Engineer: The target is a eukaryotic cytochrome c oxidase subunit: MTVKLETAPRDRRVPTQNQAKACYMYYNSWHQCKYDFSEDEPQCKKLNTWAHAMCPDEWFERWEAQREAGTYAGPVPGEKEGGH

The starting antibody Fv is: VH: DVQLQESGPSLVKPSQTLSLTCSVTGDSITSGYWSWIRKFPGNRLEYMGYVDDDGDTYYNPSLKSRISITRDTSKNQYYLDLNSVTTEDTATYYCANLNDFYWGQGTLVTVSA VL: DIVLTQSPATLSVTPGNSVSLSCRASQSVEALLHWYQQKSHESPRLLIKFIAQLESGIPSRFSGSGSGTDFTLSINSVETEDFGMYFCQQDYKDPVTFGGGTKLEIK

Co-folded model of the target and the binder:
Amino acid sequence: MTVKLETAPRDRRVPTQNQAKACYMYYNSWHQCKYDFSEDEPQCKKLNTWAHAMCPDEWFERWEAQREAGTYAGPVPGEKEGGH
Amino acid sequence: DVQLQESGPSLVKPSQTLSLTCSVTGDSITSGYWSWIRKFPGNRLEYMGYVDDDGDTYYNPSLKSRISITRDTSKNQYYLDLNSVTTEDTATYYCANLNDFYWGQGTLVTVSA
Amino acid sequence: DIVLTQSPATLSVTPGNSVSLSCRASQSVEALLHWYQQKSHESPRLLIKFIAQLESGIPSRFSGSGSGTDFTLSINSVETEDFGMYFCQQDYKDPVTFGGGTKLEIK
Repeated sequence: MTVKLETAPRDRRVPTQNQAKACYMYYNSWHQCKYDFSEDEPQCKKLNTWAHAMCPDEWFERWEAQREAGTYAGPVPGEKEGGH
Repeated sequence: DVQLQESGPSLVKPSQTLSLTCSVTGDSITSGYWSWIRKFPGNRLEYMGYVDDDGDTYYNPSLKSRISITRDTSKNQYYLDLNSVTTEDTATYYCANLNDFYWGQGTLVTVSA
Repeated sequence: DIVLTQSPATLSVTPGNSVSLSCRASQSVEALLHWYQQKSHESPRLLIKFIAQLESGIPSRFSGSGSGTDFTLSINSVETEDFGMYFCQQDYKDPVTFGGGTKLEIK
């Protein structure tokens, strides 16, 4: 899957490895923010905006579906981390 | 190639309003978060606030109601107004986009009688 | 506000030696912790983003590590061009905050 290069507006070229890492960081932090505060907090909106700017829509949609199904491999707010 | 350039007066008298302009080239201010940051003598950095892609603003509570950030999308510029300045507002002022890590070169503003 | 406490305030080093700079957050900033270098009369220069991601064009002698609240910037074999101020910055929770800085100077 080709990852889209994002600043806003969207660019459909292949993004760099660093942009894909930033996407993942913003996406996970957005979910953590909603857990730590509330969905309506402006700082959580900012993280959501940044995640959408860096992440391909297809990745965002896939990760949301995985969270609903309980199969998301990344951090899930409120879950205890085992002893590693 | 994105560039941010601050402009405005370098000297402001106490009780006046400090007004600065950030001119942005290479990217549109209609998307993203566009910020003002200042650096005091002694190297302390303070985040002042932003204007976002919807034109909504956030202001650091430390500035109380003295701060206003506005934009003009037709000129691709955004602005800082800081009211009722004192000598403690003497600082180098930067415009920045911290999501993409763009910084202007900074402009020193001295508040002095 | 999330307070970022940097230590030491000043670090004197002979070129060629390695150093580590500390940044501690008063609460978790997740992975949204970044490091800048700033020399006199210049704007901040991004070195490392998201704890450990080296910015393009930054020498590989710079590295970052840490998690949540405890972060480290490491410089392996300091060069004379590395002297200046170093700041950490978080953008997880508004307002964005910066550390007080570490001044790296020649011994």

Where does it sit?

Analyst: On a mostly helical face. H: and L: mark heavy and light chain residues, numbered sequentially along each chain; target residues have no prefix. H:Y33 and L:D91 lie against W50, L:F50 covers A22, M25 and Y26, and aspartates pair with K45 and K46. All structures and binding effects here are predictions, not experimental findings.

Engineer: In round one, would H:D27N, L:F50Y and L:L54W disrupt binding?

Analyst: Yes, predicted binding is badly disrupted. L:F50Y adds a hydroxyl against a largely hydrophobic patch, and L:L54W adds bulk near N18. Either might hurt, but no reliable pose emerges to check.

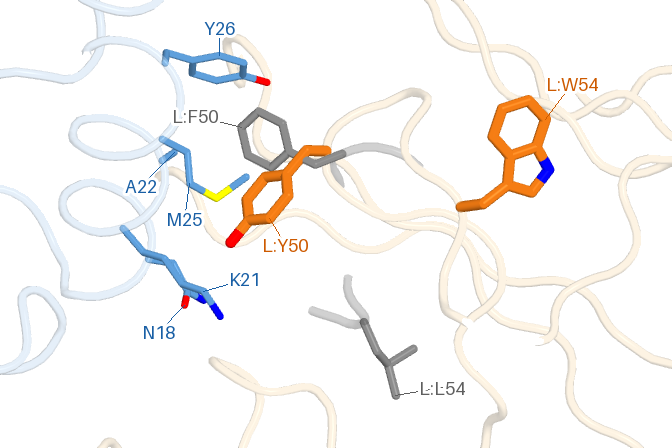
L:F50Y and L:L54W near N18, M25 and Y26, with old side chains gray, new ones orange and target residues blue. Each close-up shows one of several predicted models, with close polar atoms joined by dashes; the discussion ignores those that don't recur across predictions.

Engineer: Do H:N99D, L:A52D, L:Y92D and L:K93G strengthen the hold?

Analyst: No, computed binding gets much weaker, and the placement is uncertain. The incumbent's L:Y92 packs against S29, C33 and L47 and hydrogen-bonds to D36. Aspartate there would remove the ring and could repel D36, while glycine gives up the side chain of L:K93 that rests on F37.

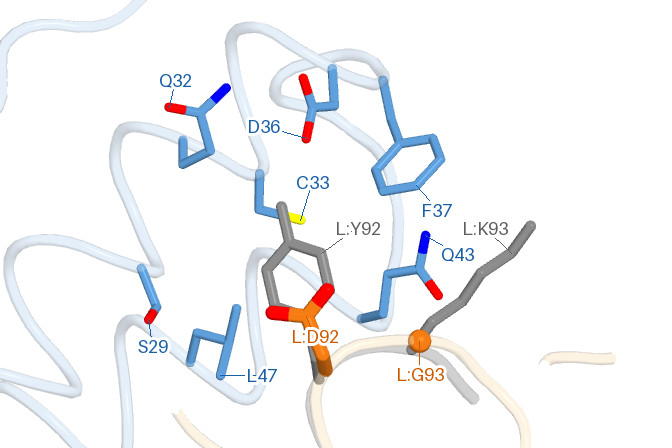
L:Y92D and L:K93G overlaid on the incumbent's pose, near C33, D36 and F37.

Engineer: Might H:Y50D, L:D91L, L:K93S and L:D94W bind more poorly?

Analyst: Yes, poorer binding is expected. The side chains replaced touch K46, W50, F37 and Q43, and include the L:D94 salt bridge to K46. Without a dependable pose, I cannot tell which loss matters.

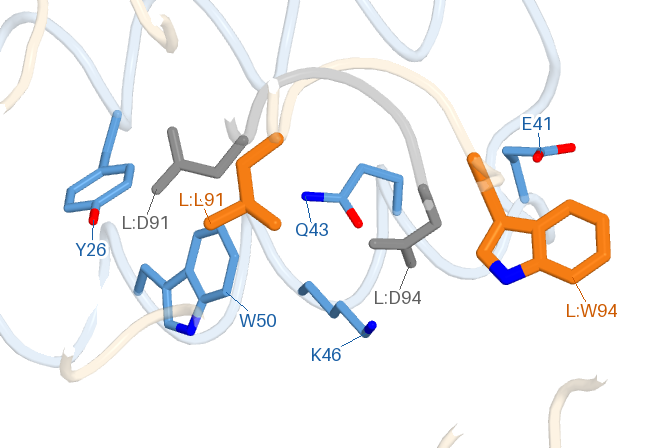
L:D91L and L:D94W near Q43, K46 and W50.

Engineer: Would H:N99F, H:D100N and L:K93R disrupt binding?

Analyst: No, they enhance predicted binding, and this becomes the incumbent. H:F99 trades a hydrogen bond to Y26 for packing across Y26, W50, A53 and M54, a greasy surface that plausibly suits an aromatic ring. L:R93 keeps F37 and adds Q43, while H:N100 loses a faint touch on M54. The three share the credit.

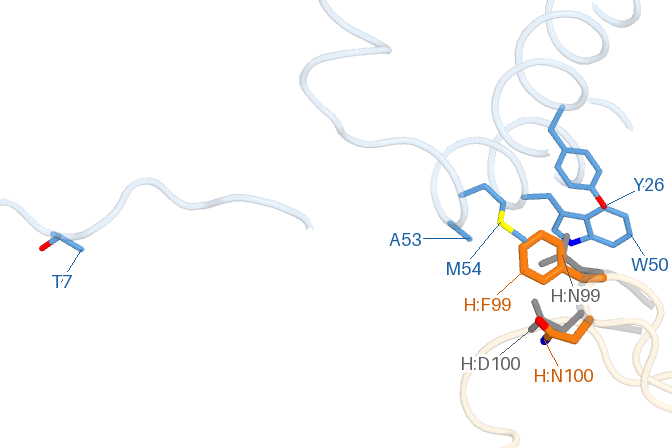
H:N99F and H:D100N near Y26, W50, A53 and M54.

Engineer: Do H:Y33W, H:F99L, L:D91W and L:D94W tighten the grip?

Analyst: No, modelled binding is far weaker, with no credible pose. The first three positions all contact W50, so added tryptophans may crowd it as the phenylalanine ring disappears. The salt bridge to K46 goes too.

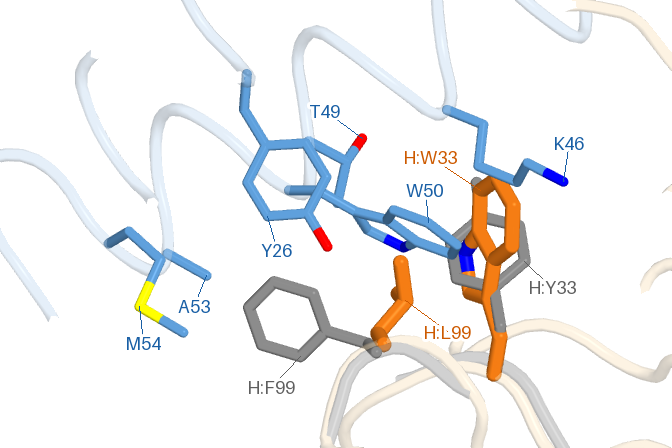
H:F99L and H:Y33W overlaid on the incumbent's pose, near Y26, T49 and W50.

Engineer: Might L:E30Y, L:D91N, L:D94V and L:V96F bind more poorly?

Analyst: No; they are predicted to bind better, and all four carry forward. L:E30 sits close to D36, acid against acid, whereas L:Y30 hydrogen-bonds to it and packs against Q32 and C33. L:N91 moves from W50 to hydrogen bonds with Y26, and L:V94 and L:F96 both pack on W50.

Engineer: What else changes?

Analyst: The pose shifts. K46 loses its salt bridge and its packing with H:Y33 and H:Y50, and H:F99 leaves A53. L:K49 gains a hydrogen bond to N18, and L:Y92 settles against Q43. I infer that relieving repulsion and covering W50 outweigh the losses, though no mutation is isolated.

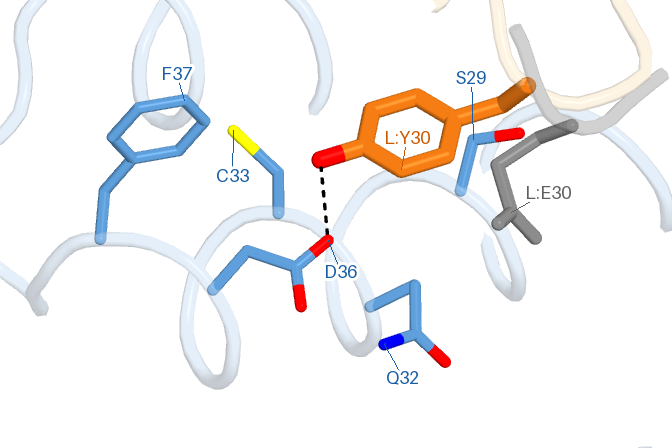
L:E30Y near Q32, C33 and D36.

Engineer: Would L:L32W, L:N91A and L:R93H disrupt binding?

Analyst: Yes, severely in the prediction, which finds no trustworthy pose. Both L:L32 and L:N91 contact Y26. Tryptophan may be too large there, and alanine cannot make a side-chain hydrogen bond.

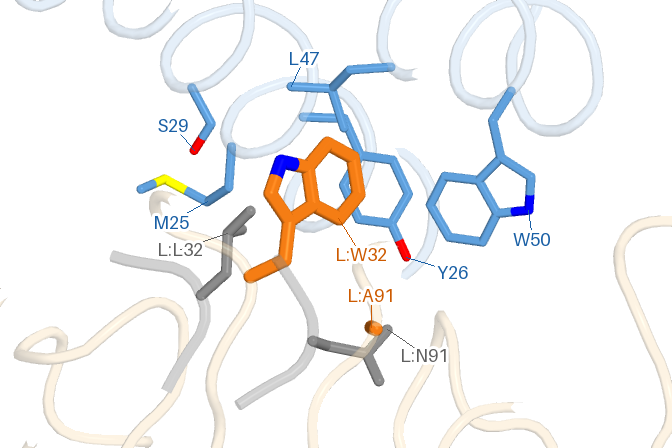
L:L32W and L:N91A near M25, Y26 and W50.

Engineer: Do H:Y50L, H:F99V and L:R93Q strengthen binding?

Analyst: No, it is expected to get much weaker. In a shifted pose, H:V99 keeps Y26 but loses W50 and M54, probably because it is too short. L:Q93 still meets Q43, and H:L50 gives up only glancing contacts.

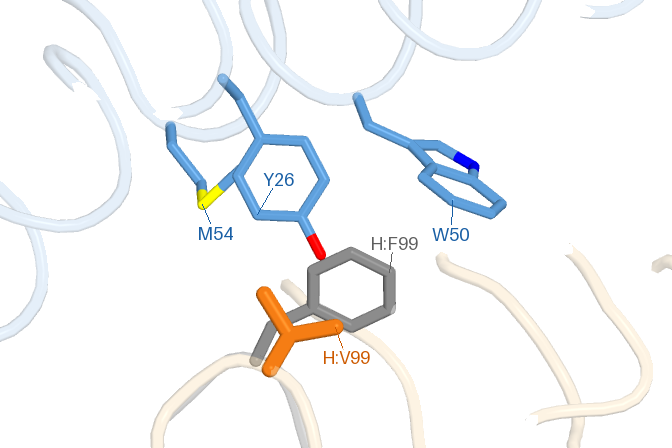
H:F99V near Y26, W50 and M54.

Engineer: Might H:Y33R, H:N100R and L:L32I bind more poorly?

Analyst: Yes, far poorer binding is expected, in a different pose. H:R33 leaves W50 and only brushes Y35 and D36, H:R100 grazes F37, and L:I32 swaps Y26 for Q32. These changes may reflect the relocation more than explain it.

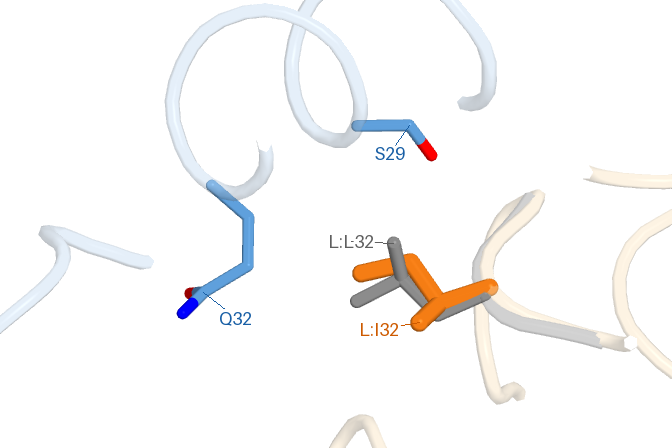
L:L32I near S29 and Q32, with the old binder overlaid on the new pose.

Engineer: Would H:F99L, L:Y30K and L:Y92F disrupt binding?

Analyst: Yes, computed binding falls sharply, and the pose is unresolved. Lysine could in principle pair with D36, but it lacks the ring that L:Y30 lays on Q32 and C33. Leucine also offers Y26, W50 and M54 less surface than H:F99 does.

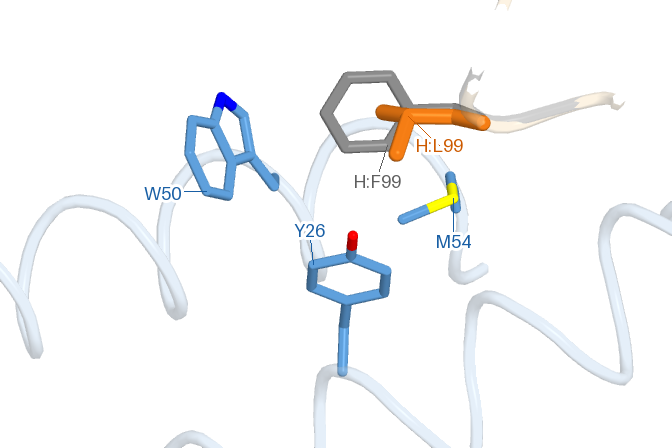
H:F99L overlaid on the incumbent's pose, near Y26, W50 and M54.

Engineer: Do H:Y50H, H:F99L, L:N91R and L:Y92L strengthen the hold?

Analyst: No, the predicted hold is much weaker, without a convincing pose. The rings of H:F99 and L:Y92 go together, and a long, charged arginine may not fit where L:N91 bonds to Y26.

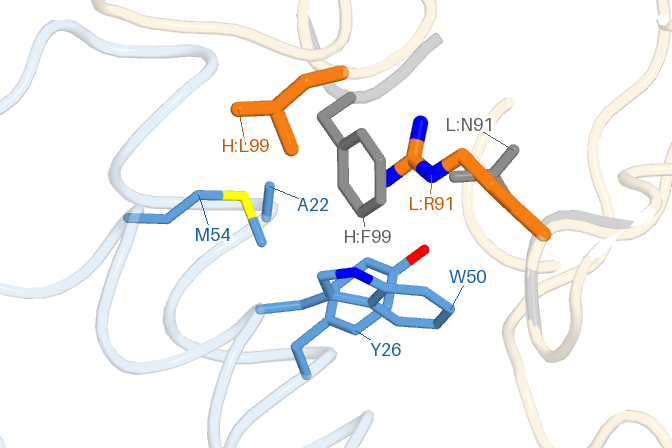
H:F99L and L:N91R overlaid on the incumbent's pose, near Y26 and W50.

Engineer: Might H:Y33M, H:F99V, L:L32Y and L:K49Y bind more poorly?

Analyst: Yes, much more poorly, the model suggests, and the Fv docks differently. H:M33 keeps W50, but H:V99 loses it and M54. L:Y32 leaves Y26 and bonds to the backbone of N28 and S29, while L:Y49 trades the N18 hydrogen bond for packing on K21. The new contacts apparently do not compensate.

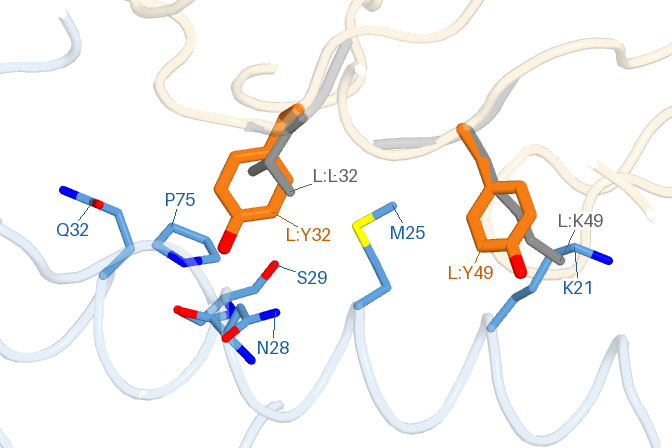
L:L32Y and L:K49Y near K21, N28 and S29, with the old binder overlaid on the new pose.

Engineer: Would L:Y30F, L:N91I, L:Y92R and L:R93Y disrupt binding?

Analyst: Yes, a large loss is predicted, with no firm placement. L:F30 lacks the hydroxyl for D36, L:I91 lacks the amide for Y26, and L:R92 removes the ring against Q43 and L47. Any of these could contribute.

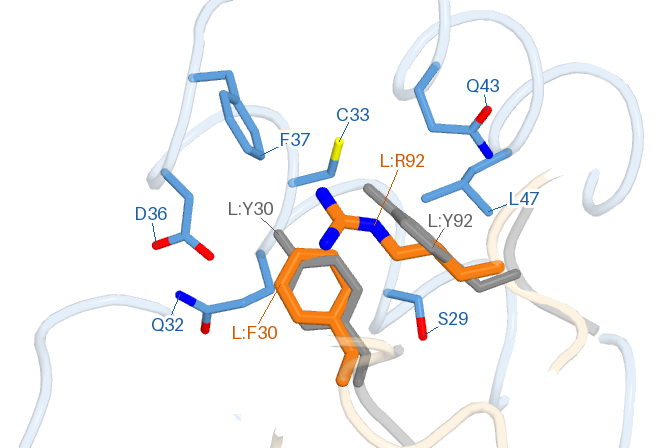
L:Y30F and L:Y92R overlaid on the incumbent's pose, near D36, Q43 and L47.

Engineer: Do H:Y33V, L:Y30M, L:Q53R and L:Y92S strengthen binding?

Analyst: No, modelled binding gets far weaker. H:V33 hardly reaches W50, L:M30 loses the bond to D36, and L:S92 keeps its backbone bond to Q43 but loses its packing. L:R53 brings positive charge next to K21. Gains elsewhere, including a hydrogen bond from H:Y50 to W50, seem insufficient.

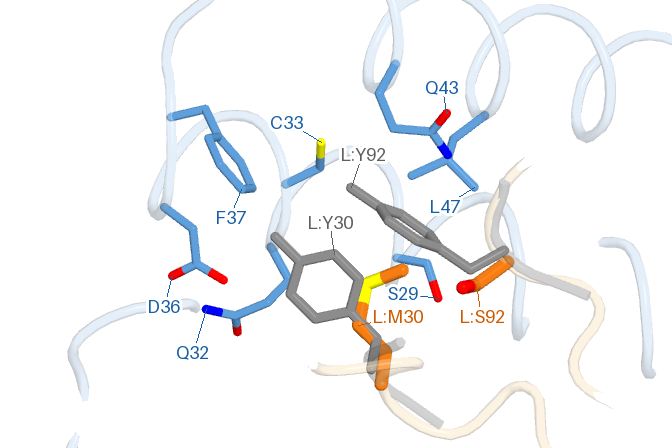
L:Y30M and L:Y92S near S29, D36, Q43 and L47.

Engineer: Might H:Y50Q, H:F99M, H:N100S and L:R93T bind more poorly?

Analyst: Yes, much poorer binding is expected. H:M99 keeps W50 and M54 but lets go of Y26, and L:N91 loses a hydrogen bond to Y26 as well. That loosening probably outweighs new bonds from H:S100 to N18 and L:T93 to Q43.

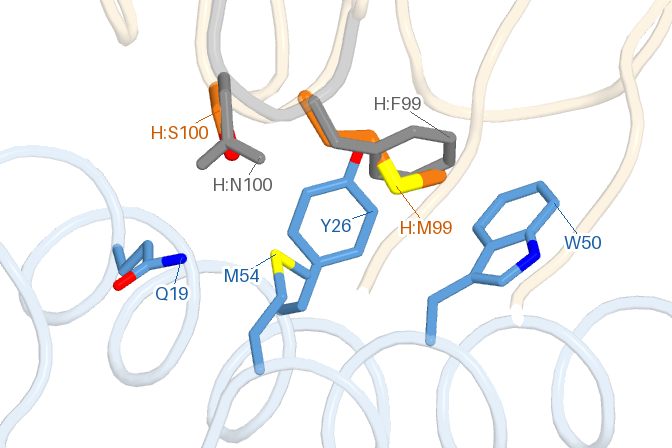
H:F99M and H:N100S near Q19, Y26, W50 and M54.

Engineer: Would H:D54S, L:A31R, L:A52D and L:E55D disrupt binding?

Analyst: No, they enhance computed binding and give a new incumbent. L:R31 packs against M25, which alanine only skims, perhaps using its long aliphatic stem. The other three make no steady contact, so the contacts do not explain any part they play.

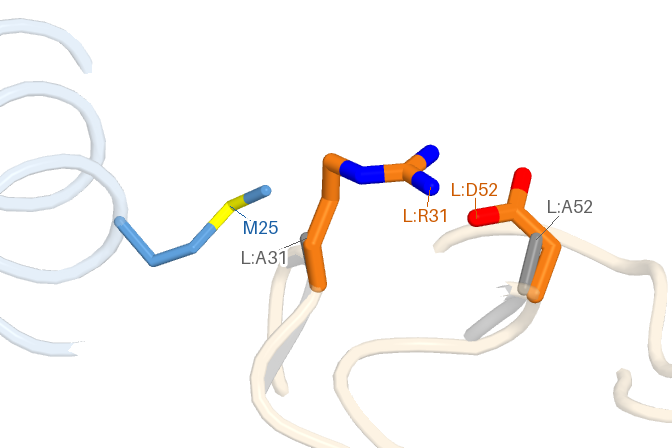
L:A31R and L:A52D near M25.

Engineer: Which design is best overall?

Analyst: This one, which combines rounds four, six and sixteen. It is predicted to bind far better than the start, with a confidently modelled interface: VH: DVQLQESGPSLVKPSQTLSLTCSVTGDSITSGYWSWIRKFPGNRLEYMGYVDDSGDTYYNPSLKSRISITRDTSKNQYYLDLNSVTTEDTATYYCANLFNFYWGQGTLVTVSA VL: DIVLTQSPATLSVTPGNSVSLSCRASQSVYRLLHWYQQKSHESPRLLIKFIDQLDSGIPSRFSGSGSGTDFTLSINSVETEDFGMYFCQQNYRVPFTFGGGTKLEIK

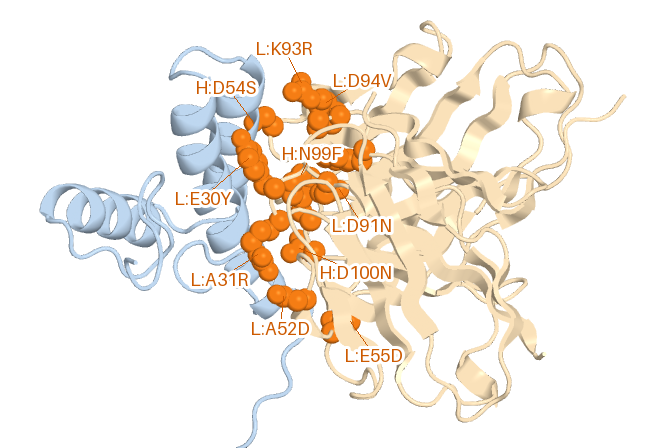
The final complex, with the target pale blue, the binder pale orange and side chains that differ from the start as orange spheres.

Engineer: So what does this target want?

Analyst: The predictions favor covering Y26 and W50. Phenylalanine at H:99 spans both and reaches M54, while H:Y33, L:V94 and L:F96 add hydrophobic packing on W50. Y26 also takes leucine at L:32 and hydrogen bonds from asparagine at L:91. They favor tyrosine at L:30 for D36 and at L:92 for Q43 and L47, with L:R93 alongside. L:R31 and L:F50 cover M25, and L:K49 and L:Q53 supply polar partners for N18 and K21. The K46 salt bridge appears dispensable.

They disfavor aliphatic replacements for H:F99, replacing the tyrosines at H:33, L:30 or L:92, bulk at L:32 or L:91, and like charges beside D36 or K21. Every round combines mutations, so these preferences remain inferences.